# Changing a nanobody against a Vibrio DUF3293 protein

The target is a DUF3293 domain-containing protein from Vibrio: MAIDSDLWQAYCDPYFRFERQLMCSQFAIITAWNPKSIWLSKSDNDRNNQHLAQEVSHTCWCGVQVGNKDFTWFEESFAVQISQHEALELGRKYQQNAIYYVEGERLFLLSCLEEQSKVALGNWRSRCR

The starting nanobody, numbered sequentially rather than by an antibody scheme: QVQLQESGGGLVQPGGSLRLSCSASGSVDGINIMGWYRQALGKQRELVANISYSGSAKYIDSVKGRFTISRDNAKNMVYLQMNSLKPEDTAVYFCNAQKPLKFKPDETKQYWGQGTQVTVSS

Folding the sequences together gives this model.
């Protein structure tokens, strides 16, 4: 099963607002908002994020907003110092179609679905606002 | 990438009932709104009813109290129960699905079925 091509294309142009700088060179960007791409209320989304925050509470993490260039749309997300494998498992648990992963200066979009698509999106710092 | 298939149309006498069904297949994740539109001969397509993923429904005034929309998210189905049918309900009924895009919410994608004929006549 594959991610809808329009959704995948939209995921390829993310922008980030970090609440603070992480001190690591490898981390995931994951959310529990809007599972299955169904738009939920803010209170339901925040409740889902509270559960995700509890699961990563033992790691080095911070909040990050992932959205379009002017942040007229965004999801509250977490930057988390975990392995790519662990990040994909969390993405699947919270019914996300995809997650982001950072390795050094490089940003990747990873599908959580069976096709396991991966695409490089270039330098992640150029997408920070 | 979303295919919609309607069924349940037909010929019925005034005061009768019909139940329309629509199944969605393909890339069904992200279908937030499903609904029914109708188009009578020589007229523009008009909304009849739509329903959100959570079950919140909206109807045009002319069908309120007579039509009921419902949705089965596990089966990706939407239904329209049509009671107390009138000759002016005669039309081709189209299933509709709406998929908003993350990052680009103003560019909601819409998908349409081929339509099913409902004819109300004595």
């Amino acid at each position: 099963m594959a991610i809808d091509s329009d959704l995948w294309q939209a995921y390829c142009d993310p922008y980030f607002r970090f609440e603070r700088q992480l001190m690591c060179s490898q981390f995931a960007i994951i959310t529990a908002w809007n599972p299955k791409s169904i738009w939920l209320s803010k209170s339901d989304n925040d409740r889902n994020n509270q559960h995700l925050a509890q699961e990563v509470s033992h790691t080095c993490w911070c909040g990050v907003q992932v959205g379009n260039k002017d942040f007229t749309w965004f999801e509250e997300s977490f930057a988390v110092q975990i392995s790519q494998h662990e990040a994909l498992e969390l993405g699947r648990k919270y019914q996300q179609n995809a997650i982001y992963y950072v390795e050094g200066e490089r940003l990747f979009l990873l599908s959580c679905l069976e096709e396991q698509s991966k695409v490089a999106l270039g330098n992640w710092r150029s997408r920070c606002r | 990438q979303v295919q919609l298939q309607e069924s349940g149309g037909g010929l019925v006498q005034p005061g009768g009932s019909l139940r329309l069904s629509c199944s969605a297949s393909g890339s069904v994740d992200g279908i937030n709104i499903m609904g029914w539109y109708r188009q009578a001969l020589g007229k523009q397509r008009e909304l009849v009813a739509n329903i959100s993923y959570s079950g919140s429904a909206k109807y045009i005034d002319s069908v309120k109290g007579r039509f009921t929309i419902s949705r089965d998210n596990a089966k990706n189905m939407v239904y329209l129960q049509m009671n107390s049918l009138k000759p002016e309900d005669t039309a081709v009924y189209f299933c509709n699905a709406q998929k908003p895009l993350k990052f680009k919410p103003d560019e909601t994608k819409q998908y349409w079925g081929q339509g099913t004929q409902v004819t109300v006549s004595s």

All structures and binding outcomes here are computational estimates, and none has been measured.

1. In the S27G+Y53G variant, the predicted interaction with the target is greatly weakened. In the starting design, binder Ser27 in CDR1 rests against target Asp4, and Tyr53 in CDR2 against target Ile38. With glycines there, no reliable pose emerges. Lost packing or looser loops could be responsible, and the starting design remains the running best.

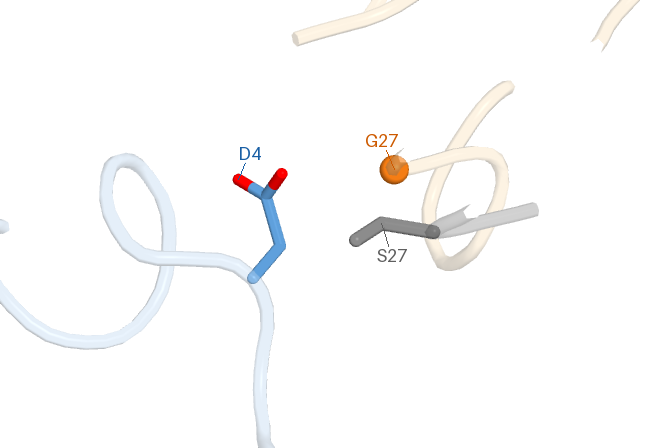
S27G beside target Asp4, with the old side chain in gray, the new in orange and target residues in blue. In every panel, a dashed line is a polar contact in that particular model; the text follows the consensus of the predictions, so the two can differ.

2. With D29Q+G30Q in place, the binder is expected to bind much worse. In CDR1, Asp29 only grazes target Leu7, Lys36 and Asn97, while Gly30 makes a backbone-to-backbone hydrogen bond with Lys36. The variant has no dependable pose. Such a close backbone approach may leave little room for glutamine, though either change could be at fault.

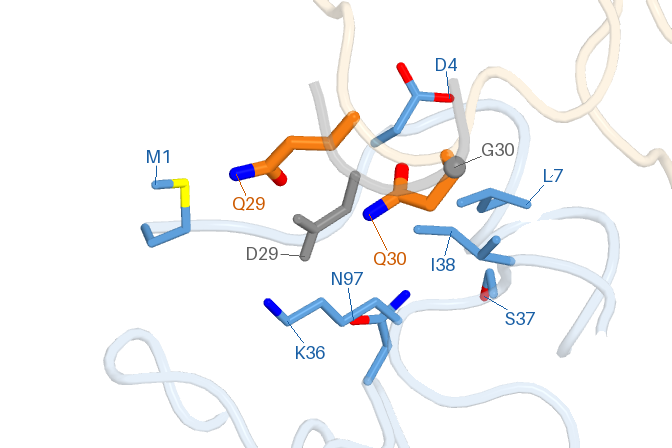
D29Q+G30Q with target Leu7, Lys36, Ser37, Ile38 and Asn97.

3. In this binder, K99H+K102L sharply reduces predicted binding. Both lysines sit in CDR3 and form salt bridges, Lys99 with target Asp4 and Lys102 with Glu75. Lys102 also lies against target Tyr11, Ser37 and Trp73. The variant cannot be placed with confidence. Leucine is uncharged and histidine mostly so, but their separate effects are unknown.

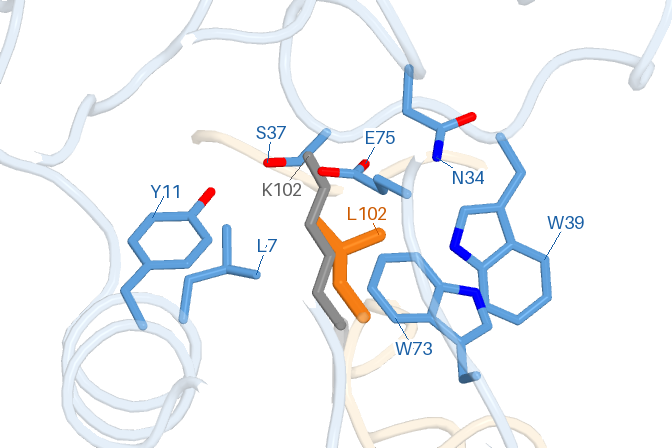
K102L with target Tyr11, Ser37, Trp73 and Glu75.

4. If the binder is given G30E, it is predicted to bind far worse. No convincing pose remains, and this time Gly30 is the only residue changed. Glycine fits tight spaces and adopts backbone angles that other residues resist. Either property could support its hydrogen bond to target Lys36.

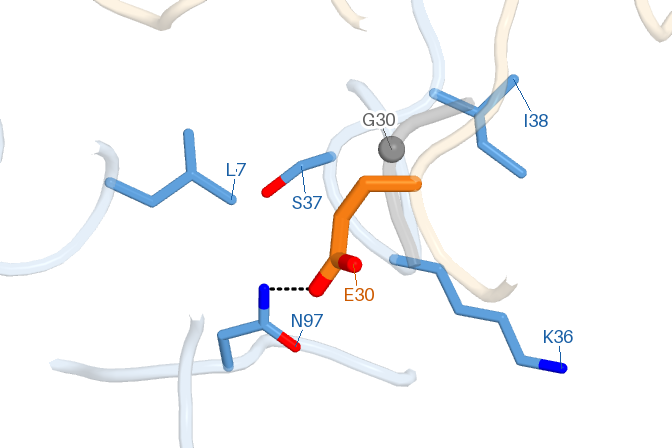
G30E near target Lys36, Ser37 and Ile38.

5. K102Y+F103M renders the binder much less potent in the prediction, with no trustworthy pose. In the running best, Phe103 of CDR3 nestles among target Ala10, Tyr11, Pro14, Val66, Gly67, Asn68 and Trp73, and makes a backbone hydrogen bond to Asn68. Flexible methionine may fill this largely nonpolar site less well than a flat ring, but the simultaneous replacement of Lys102 clouds the cause.

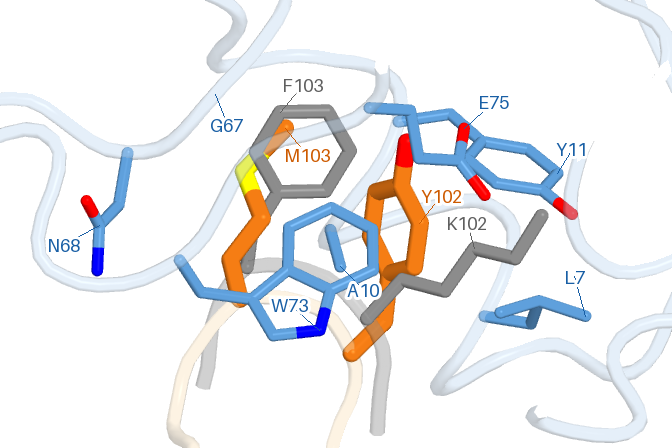
K102Y+F103M with target Ala10, Tyr11, Asn68, Trp73 and Glu75.

6. In the S54G+K102R variant, the modelled interaction is much weaker and the pose uncertain. Binder Ser54 in CDR2 has no lasting target contact, and arginine retains the charge that Lys102 offers target Glu75. Arginine's broader tip may fit poorly, or glycine may unsettle CDR2.

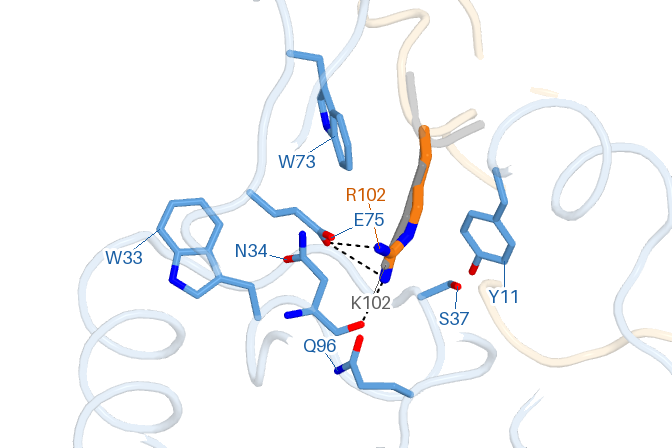
K102R with target Tyr11, Ser37, Trp73 and Glu75.

7. With G30P in place, the binder is expected to bind far worse, and no firm pose is found. Proline restricts the backbone and lacks an amide hydrogen, so it plausibly disturbs the CDR1 shape that lets Gly30 bond with target Lys36.

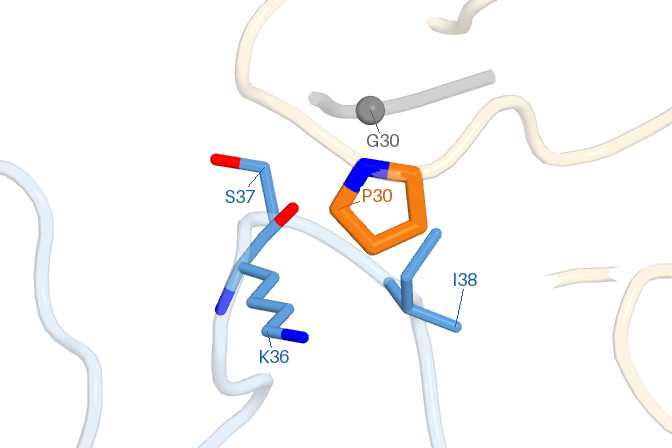
G30P laid onto the earlier design's pose, with target Lys36, Ser37 and Ile38.

8. In this binder, P100I reduces predicted binding. Pro100 in CDR3 lies against target Trp39, and isoleucine does too, so the contacts do not explain the loss. Proline's ring may help hold the loop in shape.

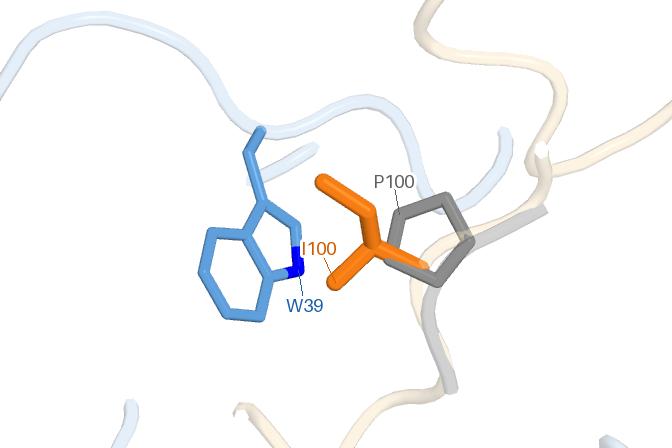
P100I beside target Trp39.

9. If the binder is given K99P, it is predicted to bind much worse, with no credible pose. Proline cannot reproduce Lys99's salt bridge to target Asp4. This lone change suggests that a long, positive side chain matters here, although proline could also distort CDR3.

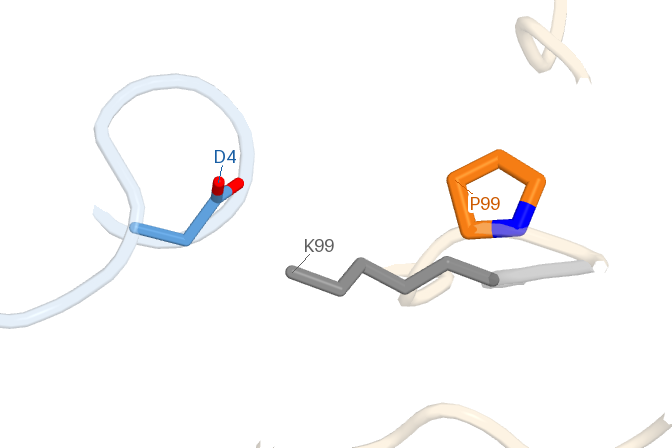
K99P laid onto the earlier design's pose, with target Asp4.

10. Y111F renders the binder far less potent in the model and leaves its pose unresolved. Tyr111 in CDR3 only brushes target Asp4 and Asp6, and the change removes just a hydroxyl. Such faint contacts do not account for so large an effect.

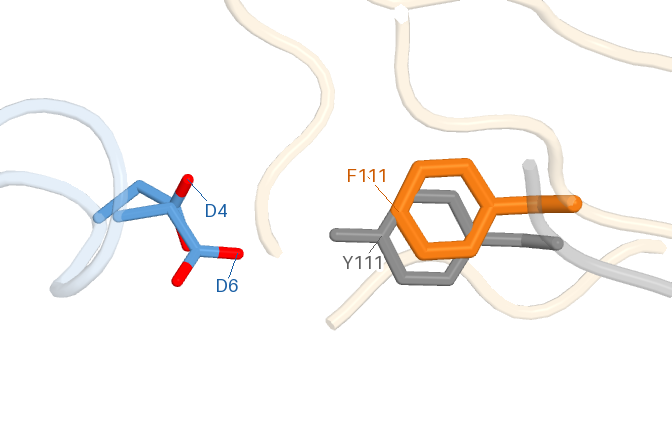
Y111F near target Asp4 and Asp6.

11. In the Y53I+K102Y variant, the predicted interaction is greatly weakened, again without a reliable pose. The binder exchanges the ring lying on target Ile38 for a branched side chain, and the lysine beside Tyr11 and Trp73 for a bulky ring. Both variants containing Tyr102 fare badly, but each carries another change.

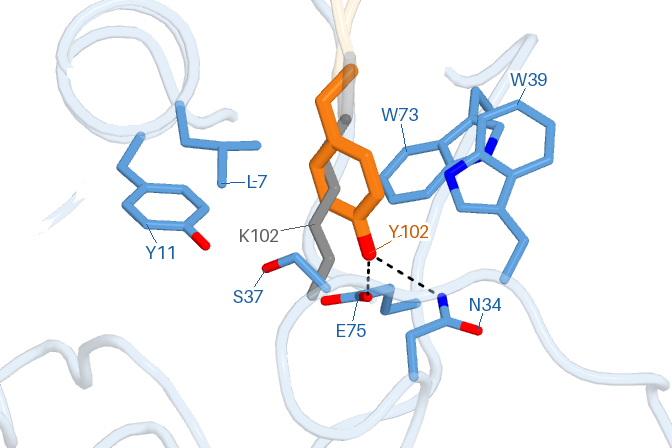
K102Y with target Leu7, Tyr11, Trp73 and Glu75.

12. With V28T+K102P in place, the binder is expected to bind better. Position 28 in CDR1 makes no consistent target contact before or after. Pro102 gives up the lysine's contacts with target Ser37 and Glu75, keeps Tyr11 and Trp73, and adds Leu7. The Glu75 salt bridge is therefore dispensable in this model. A compact ring may suit this nonpolar patch and stiffen CDR3, though Thr28 could contribute indirectly. Both changes carry forward into the new running best.

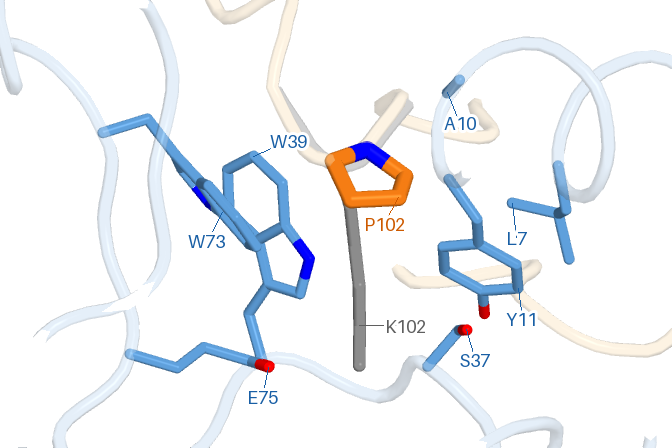
K102P with target Leu7, Tyr11, Trp73 and Glu75.

13. In this binder, G30S+Y111I reduces predicted binding. In the running best, Gly30 only skims target Lys36, Ser37 and Ile38. Ser30 restores the backbone bond to Lys36 and leans on Ser37, while Ile111 loses the tyrosine's faint contact with Asp6. Binder Leu101 also gains contact with target Leu7, and Pro105 with Trp39. These additions do not explain the decline, a reminder that more contacts need not mean a better design.

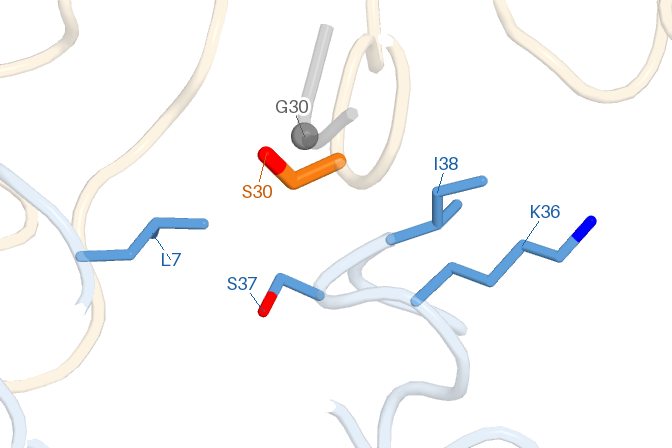
G30S with target Leu7, Lys36, Ser37 and Ile38.

14. If the binder is given K99R, it is predicted to bind far better. Arg99 keeps the salt bridge to target Asp4 and now packs against both Asp4 and Leu7. Its longer reach and flat, charged tip plausibly combine charge pairing with a closer fit. The gain comes even though binder Lys109 loses a salt bridge to target Asp6. K99R joins V28T+K102P in the running best.

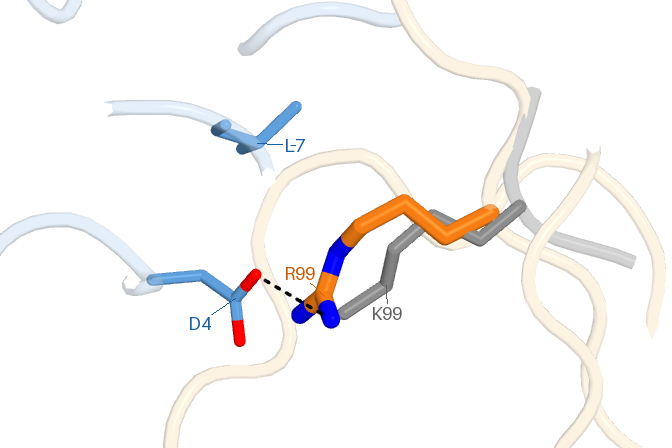
K99R with target Asp4 and Leu7.

15. G30Q+R99H renders the binder much less potent in the prediction, with no secure pose. It replaces both Gly30, which is bonded to target Lys36 in the running best, and the arginine that engages Asp4 and Leu7. Crowding in CDR1 and a shorter, mostly neutral residue at 99 are both plausible causes.

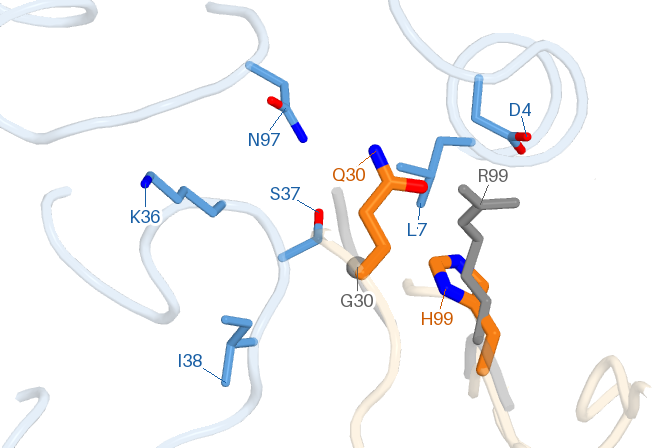
G30Q+R99H with target Asp4, Leu7, Lys36 and Ser37.

16. In the P100R variant, the modelled interaction is weakened. Arg100 still lies against target Trp39, and binder Asp29 gains a hydrogen bond to Asn97. However, binder Asn32 loses its bond to the backbone of target Ser37, and Lys109 leaves Asp6. As with isoleucine, touching Trp39 is not enough, which suggests that proline helps position the surrounding loops.

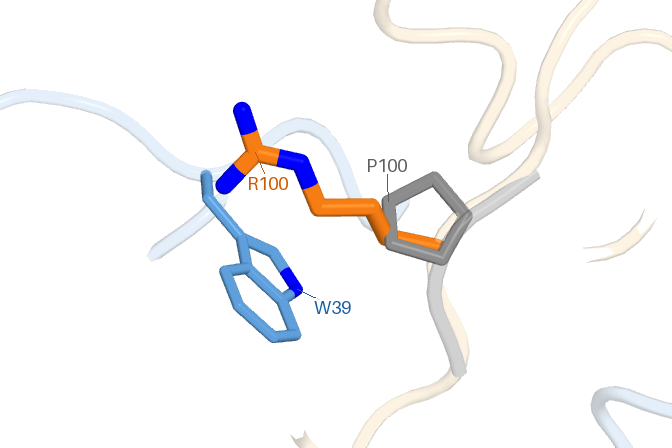
P100R beside target Trp39.

17. With G30L+F103L in place, the binder is expected to bind far worse. Leu30 contacts target Asp4 and Leu7 instead of bonding to Lys36. Leu103 keeps Tyr11, Pro14, Gly67 and Trp73 but loses Ala10, Val66 and Asn68, including the backbone bond. Binder Lys104 picks up Ala10, while Ser27 loses Asp4 and Arg99 loses Leu7. A displaced CDR1 and an underfilled site at 103 could both contribute.

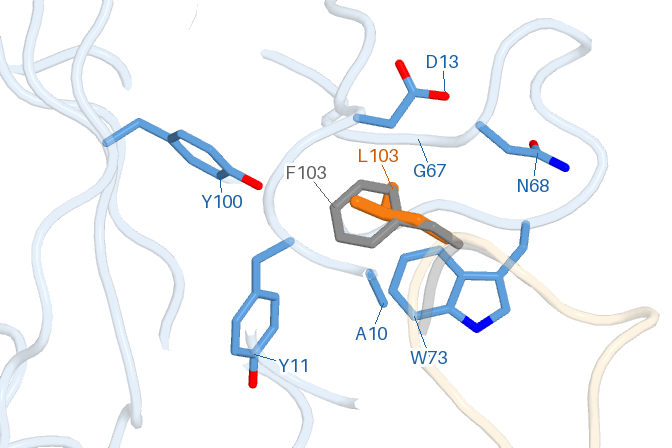
F103L with target Ala10, Tyr11, Gly67, Asn68 and Trp73.

The best design overall is variant 14, carrying V28T+K99R+K102P. It has a confidently modelled interface and is predicted to bind far better than the start.

Final sequence: QVQLQESGGGLVQPGGSLRLSCSASGSTDGINIMGWYRQALGKQRELVANISYSGSAKYIDSVKGRFTISRDNAKNMVYLQMNSLKPEDTAVYFCNAQRPLPFKPDETKQYWGQGTQVTVSS

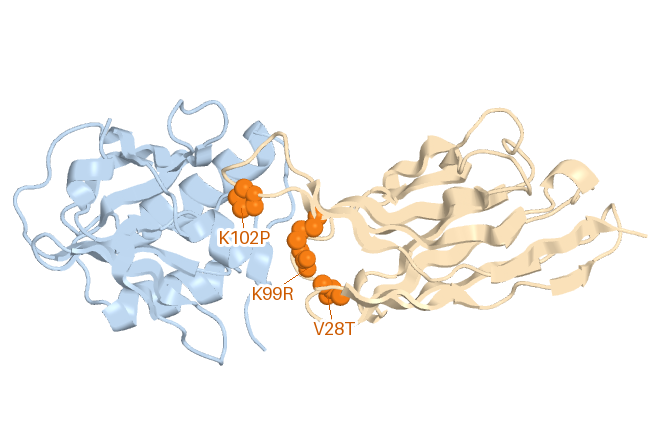
The whole final complex, with the target pale blue, the binder pale orange and the side chains that differ from the start as orange spheres.

The predictions favor a binder whose CDR3 carries much of the interface. Position 99 does best with arginine, long and positive, against target Asp4 and Leu7. Proline is preferred at 100, on Trp39. At 102, a compact proline against Leu7, Tyr11 and Trp73 is favored, though it was tested only alongside Thr28. Phe103 is worth keeping as an aromatic anchor between the target's helical Ala10 and Tyr11 and its Val66–Asn68 stretch, although it was never changed alone.

Along the target's Lys36–Trp39 loop, the models favor Gly30 for a close backbone approach. They also retain binder Asn32, bonded to the backbone of Ser37 and Trp39, and Tyr53 on Ile38. The predictions argue against bulky residues or proline at 30, losing the positive charge at 99, and replacing Pro100. They also favor leaving Tyr111 alone, however light its contact appears.